The target was an oxidoreductase from Zoogloeaceae, probably involved in sulfite reduction; the sequence may represent a single domain.

Target sequence: MGTVIKINEGIVEDAAQLVPLARWLEWREAGQVPHPGSGVWLEPDDDFDALLPDLDRLTLIAVNFPVFTDGRGYSVARLLRERHGYRRELRAVGDVLRDQLYFMRRCGFDAFALRADQDAELALRAFDDYSVSYQ

Starting nanobody, numbered sequentially along the chain: EVQLQASGGGLVQPGGSLRLSCAASGILVSGAIMSWYRQAPGKQREVVATILDDGHTKYQDSVEGRFTISRDMAKNTVYLQMNSLKPEDTAVYFCNALIVDDRVREYWGQGTQVTVSS

The two are predicted to dock like this:
Amino acid sequence: MGTVIKINEGIVEDAAQLVPLARWLEWREAGQVPHPGSGVWLEPDDDFDALLPDLDRLTLIAVNFPVFTDGRGYSVARLLRERHGYRRELRAVGDVLRDQLYFMRRCGFDAFALRADQDAELALRAFDDYSVSYQ
Amino acid sequence: EVQLQASGGGLVQPGGSLRLSCAASGILVSGAIMSWYRQAPGKQREVVATILDDGHTKYQDSVEGRFTISRDMAKNTVYLQMNSLKPEDTAVYFCNALIVDDRVREYWGQGTQVTVSS
């Protein structure tokens, strides 16, 4: 629901429905599996082990950065990619600034919902320059 | 200020029907995930039906085929049509709105009592 930078697609308007982990689990328990285009919104201290049975059906996991200085979301991303092998879209949301995109990419994020006061065009240009230099 | 006003509950015999209404203000129902929850005495509140912002609907297994969630964009209202009511449907029903954009926001309405009894 808003502007997202995706590594292989650039700037897109993404209408994907994100639901908090607790709501996803409620729906699963009730037999209500969310629409396949839905993603899960994780807080950095959520116990995402509860999602593991659904990883094969998930196409989008979003990790919230409550403030830009919070480092816990980087660990969540590394665990999802490295320990659990999640290979689909992993999106950084919340307090996401241009200057963090390169490091977020290295931690496993491949999509970014920038904070509203950030210029997505400028962020993508700066990010592409960094990424090309290190490829 | 966001308000969700649930209404339409009542006493009905088994096999009967009721329609619940949830009138929203302060948000657009078209921009939210709208759900009906219910809570029977002594039990945890449980989700019954959900309509996503794209109009896709989901139901608890025990009510599928009997209940229908819908919305009227012009009236900014969500409905739950409940048919073939059973005593186990007796509960307080709550309207819920969930909006996920740059953060997660959740709103609850007041409950409306549904009683299915002879």

All structures and binding outcomes here were predicted by computation, with no experimental measurements behind them.

Checked in silico, the double mutant p.Asp53Asn/p.Val104Pro looked about equal to the starting design, which remained the incumbent. In CDR2, Asp53 had hydrogen-bonded to the target's Gln17; Asn53 lay against that residue and bonded through its backbone. In CDR3, proline kept the contacts of Val104 with the target's Pro20 and Trp41, as suits another compact nonpolar residue. New hydrogen bonds from binder Asp54 and His56 to target Gln17 and His35, respectively, brought no net benefit.

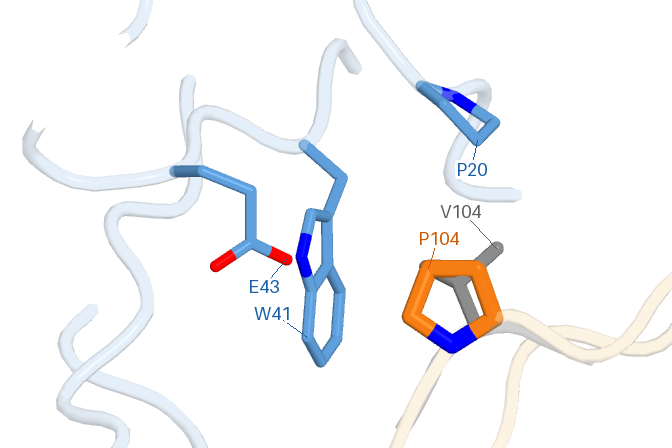
The p.Val104Pro mutation beside target Pro20, Trp41 and Glu43, with the old side chain in gray, the new one in orange and target residues in blue. The close-ups each come from a single predicted structure, whose polar contacts are dashed; the description keeps to bonds found in a majority of the models.

The p.Arg103Tyr mutant showed much poorer predicted binding. Arg103, in CDR3, had only grazed the target's Trp41, yet with tyrosine there the complex could not be modelled reliably. So slight a contact did not explain the loss.

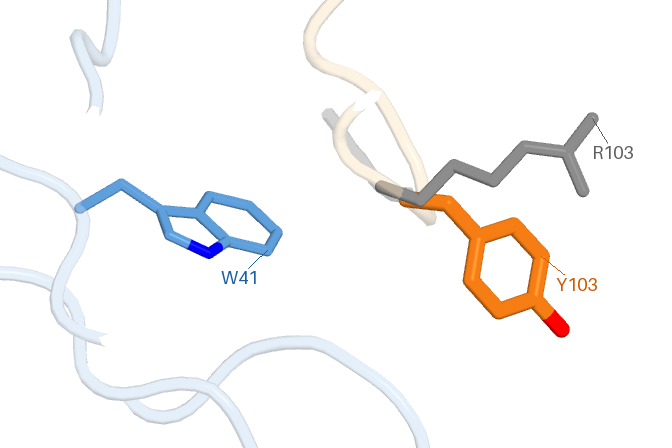
The p.Arg103Tyr mutation near target Trp41.

Carrying p.Tyr59Arg, the binder was expected to attach about as firmly as before, and the mutation was not kept. Tyr59, in CDR2, had lightly brushed the target's Ala30 and Gln32. Arg59 made a backbone hydrogen bond to Gln32, and binder Asp54 gained a bond to target Gln17. A backbone bond needs no particular side chain, which may be why the exchange mattered little.

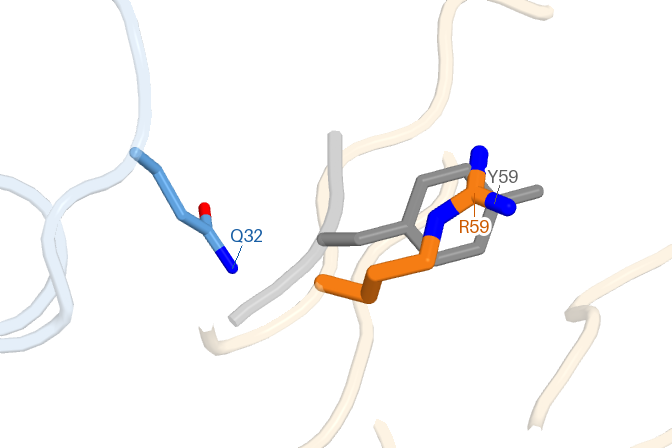
The p.Tyr59Arg mutation near target Gln32.

The p.Ile33Pro mutant was predicted to bind less avidly than the incumbent. Ile33, in CDR1, had rested against the target's Gln17 and Trp27, whereas the mutant had no dependable binding position. Proline has less reach, lacks a backbone NH and restricts the chain, so it may have disturbed both the packing and the local fold.

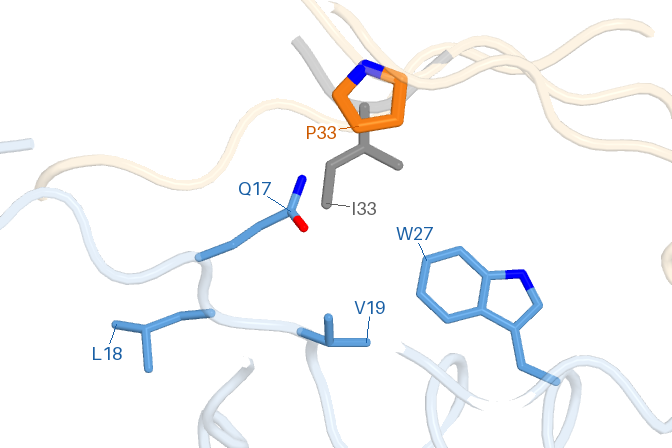
The p.Ile33Pro mutation among target Gln17, Leu18, Val19 and Trp27.

Following p.Arg103Asn, modelled binding was far weaker, and the binder's placement became uncertain. A small polar residue had now fared as badly as a large aromatic one at a position that scarcely met the target's Trp41. Arginine's charge, or its influence on the shape of CDR3, may have mattered, but the contacts did not settle this.

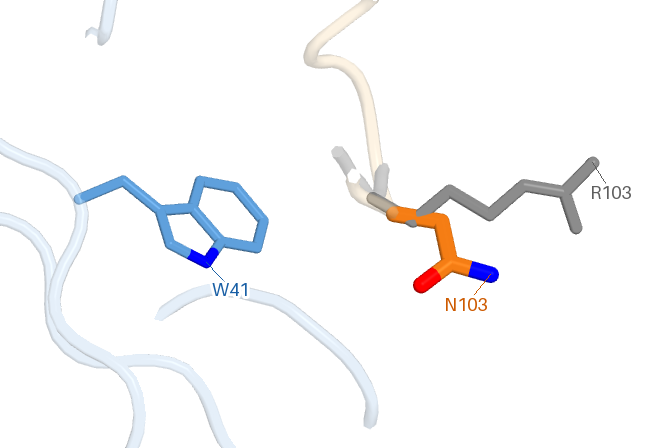
The p.Arg103Asn mutation near target Trp41.

When p.Val100Leu was checked in silico, it looked like a major downgrade. Val100, in CDR3, had sat against Leu18 and Trp41 on the target's strands; no convincing complex emerged with leucine. Both residues are hydrophobic, so the site probably depended on valine's shorter, beta-branched shape.

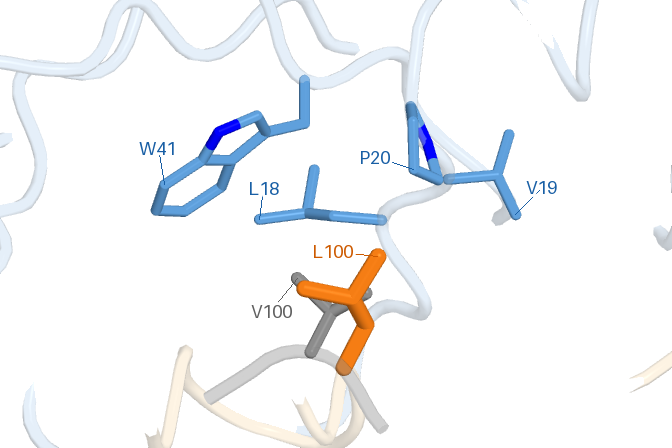
The p.Val100Leu mutation beside target Leu18, Val19, Pro20 and Trp41.

The p.Leu98Val mutant showed poorer computed binding, with no well-defined docking position. Leu98, also in CDR3, had lain against the target's Pro20 and Arg23. Valine is one carbon shorter and branches nearer the backbone, and may have been unable to span the two.

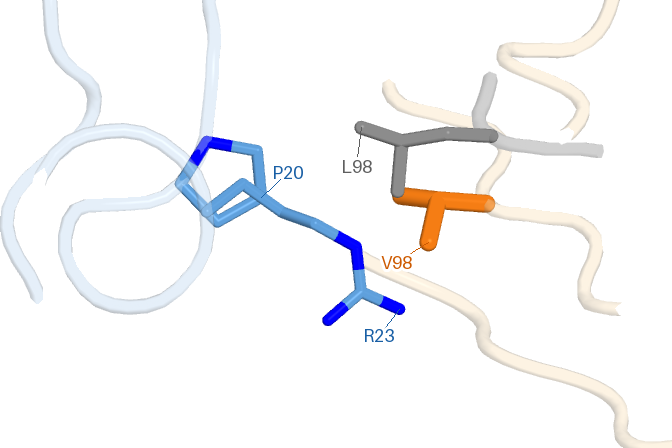
The p.Leu98Val mutation beside target Pro20 and Arg23.

With p.Leu98Ser, the binder was predicted to attach far less firmly, and again could not be placed with confidence. Serine offered almost no nonpolar surface for the target's Pro20 ring or the aliphatic stem of Arg23. That it fared worse than valine suggested a need for hydrophobic bulk here.

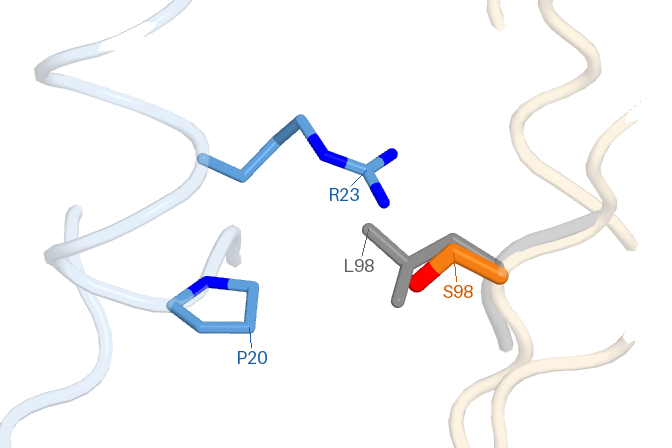
The p.Leu98Ser mutant overlaid on the incumbent's pose, beside target Pro20 and Arg23.

The p.Glu106Gly mutant was expected to bind much less avidly than the incumbent. Glu106, in CDR3, had formed a salt bridge with Arg23 on the target's helix. Glycine removed the carboxylate and would also loosen the backbone. The mutant yielded no trustworthy complex, consistent with the charge pair serving as an anchor.

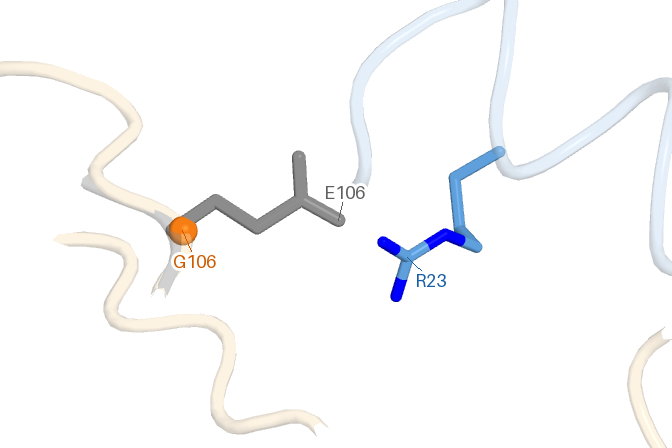
The p.Glu106Gly mutant overlaid on the incumbent's pose, near target Arg23.

Following p.Val100Gln, predicted binding was weaker, and the mode of binding was unresolved. A longer, polar side chain had replaced the valine that met the target's Leu18 and Trp41. The loss was smaller than with leucine, so polarity was unlikely to be the whole explanation; both results pointed to a preference for a compact residue.

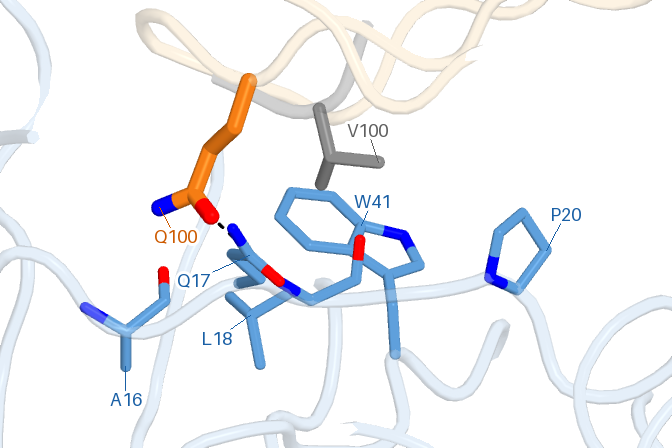
The p.Val100Gln mutation among target Ala16, Gln17, Leu18, Pro20 and Trp41.

In silico, p.Leu52Arg/p.Leu98Ile looked like a severe downgrade and gave no reliable pose. Leu52, in CDR2, had contacted the target's His35, and Leu98 its Pro20 and Arg23. Arginine brought length and charge to the first site, while isoleucine shifted the branch point at the second. Either or both could have been responsible.

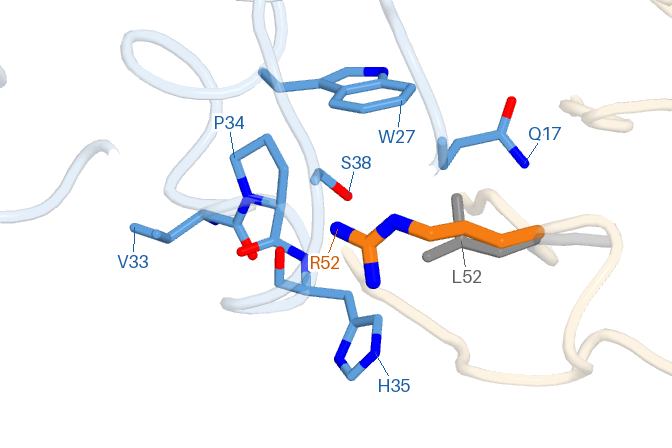
The p.Leu52Arg mutation, with the mutant overlaid on the incumbent's pose, among target Gln17, Trp27, Val33, Pro34, His35 and Ser38.

The p.Thr50Gly/p.His56Glu mutant showed better predicted binding and became the incumbent. In CDR2, Thr50 had pressed against the target's Trp27 and His56 against its His35; the replacements made only glancing contact with those partners. Binder Glu106 added packing to its salt bridge with Arg23. Meanwhile, binder Tyr37 lost its hydrogen bond to Arg23, Leu52 its contact with His35, and Lys58 its bond to the target's Val33 backbone. These mostly lost contacts did not account for the gain. Glycine may have given the bulky Trp27 more room, but neither mutation was tested alone.

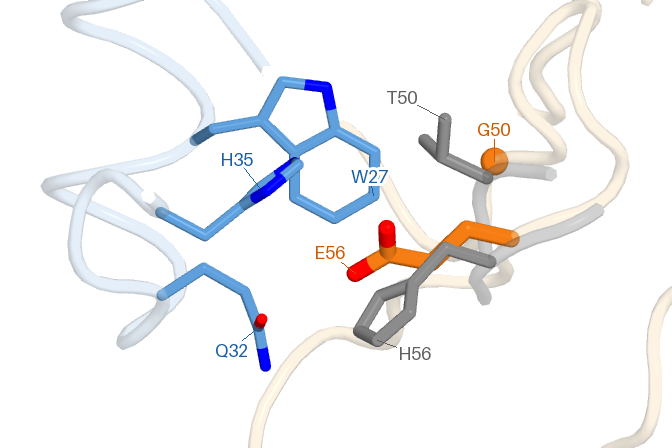
The p.Thr50Gly/p.His56Glu mutations near target Trp27, Gln32 and His35.

Carrying p.Glu56Leu/p.Glu106Tyr, the binder was expected to attach much less firmly than the new incumbent, and its position on the target was uncertain. Glu56 had been only marginally in touch with the target's His35, whereas Glu106 had both lain along Arg23 and paired with its charge. Given the earlier glycine result, loss of the salt bridge was the likelier cause, although Leu56 may have contributed.

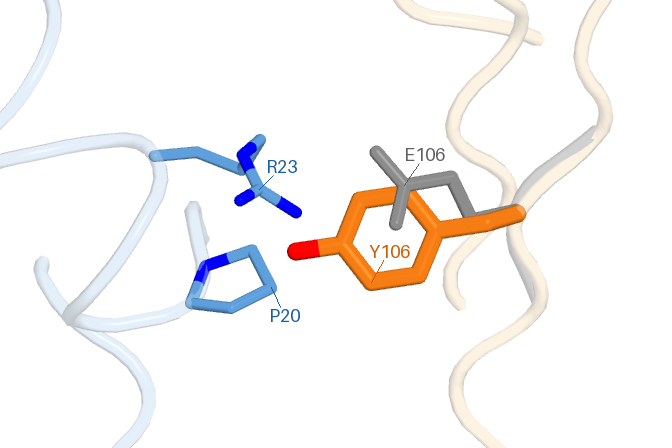
The p.Glu106Tyr mutation, with the mutant overlaid on the incumbent's pose, beside target Pro20 and Arg23.

The p.Lys58Ile mutant was predicted to bind more avidly than the incumbent, and replaced it. Lys58, in CDR2, had been resting on the target's Trp27 and Gln32. Isoleucine kept both contacts and added Pro34, and a branched hydrocarbon plausibly suited these two rings better than a flexible, charged chain. Elsewhere in the binder, Tyr37 regained its hydrogen bond to Arg23, Glu56 met Pro34, and Asp53 switched to bonding Gln17 through its backbone, while Glu106 lost its extra packing on Arg23.

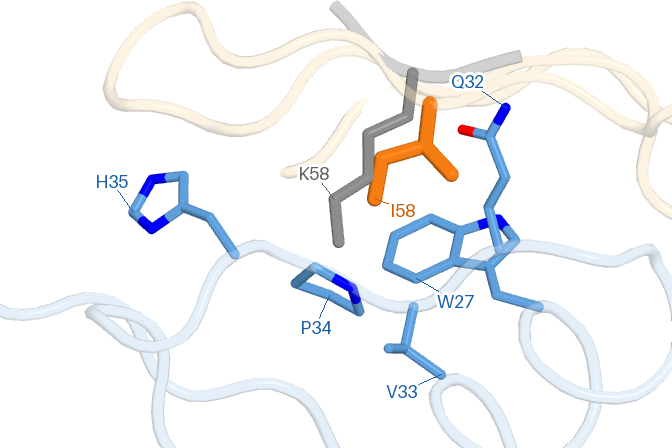
The p.Lys58Ile mutation among target Trp27, Gln32, Val33, Pro34 and His35.

Following p.Asp54Thr, modelled binding was about as strong as before, and the incumbent stood. Both aspartate and threonine at this CDR2 position merely skimmed the target's Gln17, although the neighboring Asp53 ceased to pack against it. The position seemed too peripheral for its charge to matter much.

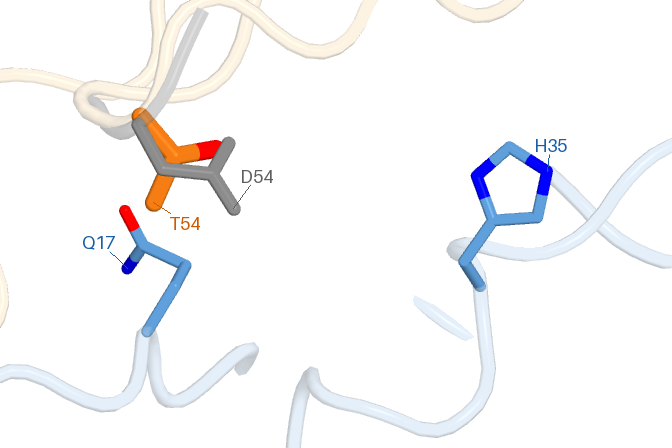
The p.Asp54Thr mutation near target Gln17 and His35.

Checked in silico, p.Asp53Gly looked like an upgrade and was carried forward. Asp53 had leaned on the target's Gln17 while hydrogen-bonding to it through the backbone; glycine kept only the bond. With no new contact to explain the gain, one possibility was that shedding the side chain relieved crowding or the cost of partly burying a polar group. The earlier asparagine, tried in a double mutant on the starting design, had kept that bulk and brought no gain.

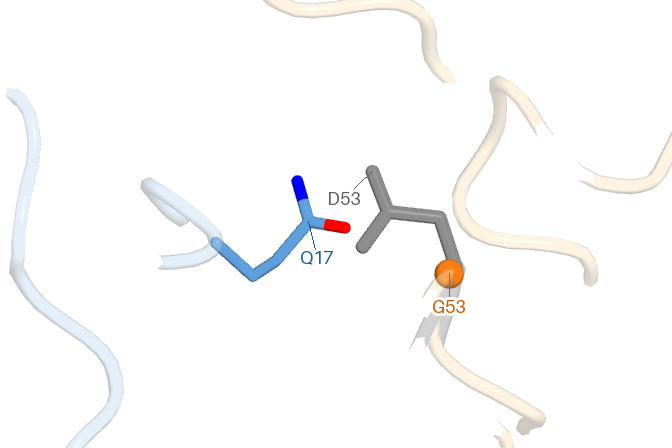
The p.Asp53Gly mutation beside target Gln17.

The p.Val104Asp mutant showed poorer predicted binding. Aspartate gave up valine's contacts with the target's Pro20 and Trp41 and placed a negative charge close to its Glu43. Binder Tyr37 also stopped packing against Arg23. Lost hydrophobic contact and charge repulsion probably both contributed, in keeping with the earlier tolerance of uncharged proline, which had preserved the packing.

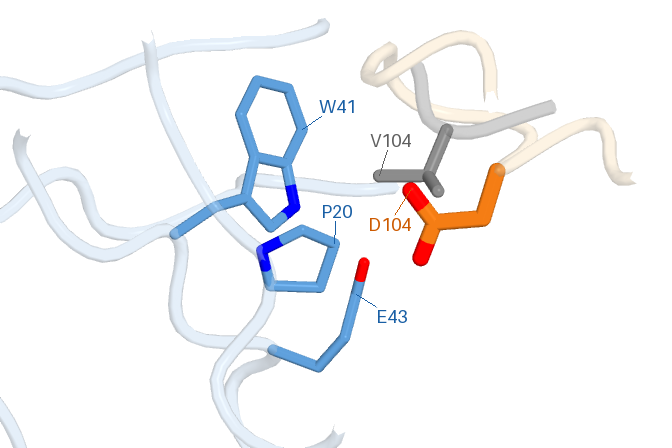
The p.Val104Asp mutation beside target Pro20, Trp41 and Glu43.

With p.Gly53Ala, the binder was expected to attach with about equal firmness, so glycine was retained. Alanine preserved the backbone hydrogen bond to the target's Gln17. This suggested that position 53 benefited from a small residue, without requiring glycine's unusual flexibility.

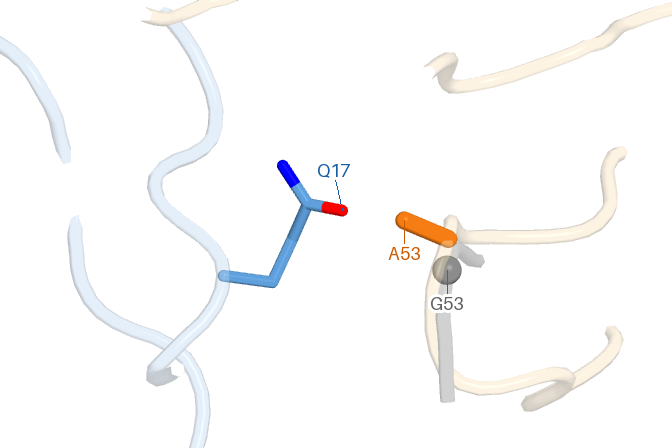
The p.Gly53Ala mutation beside target Gln17.

The best design overall was therefore p.Thr50Gly/p.Asp53Gly/p.His56Glu/p.Lys58Ile, with every change in CDR2. It was predicted to bind far better than the starting nanobody, and its interface was modelled with confidence.

Final sequence: EVQLQASGGGLVQPGGSLRLSCAASGILVSGAIMSWYRQAPGKQREVVAGILGDGETIYQDSVEGRFTISRDMAKNTVYLQMNSLKPEDTAVYFCNALIVDDRVREYWGQGTQVTVSS

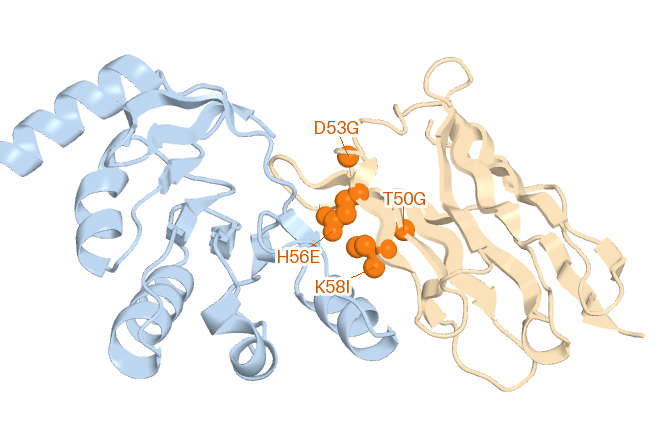
The final complex, with the target in pale blue, the binder in pale orange and the side chains that differ from the start as orange spheres.

Taken together, the predictions favored a binder that surrounded the target's Arg23 with polar partners. Glu106 supplied the salt bridge, while binder Ser35, Tyr37 and Asn96 supplied hydrogen bonds, with Tyr37 also bonding to target Glu26. The adjoining patch of target Leu18, Pro20 and Trp41 called for closely fitted nonpolar residues in CDR3: leucine at 98, valine at 100 and a compact, uncharged residue at 104. Binder Ile33 and Val47 provided further packing, against target Gln17 and Val19 and against Glu26 and Trp27, respectively.

In CDR2, the predictions favored isoleucine at 58 against the target's Trp27, Gln32 and Pro34, and glycine or alanine at 53, where the backbone bonded to Gln17. Gly50 and Glu56 were supported only as a pair, with Glu56 finally lying against the target's Pro34 and His35. Positions 54 and 59 tolerated the substitutions tried. The changes to avoid, on these predictions, were removing the acid at 106, shrinking Leu98, lengthening Val100, putting proline at 33, bringing a negative charge near the target's Glu43, and replacing Arg103, which mattered despite its minimal contact with the target.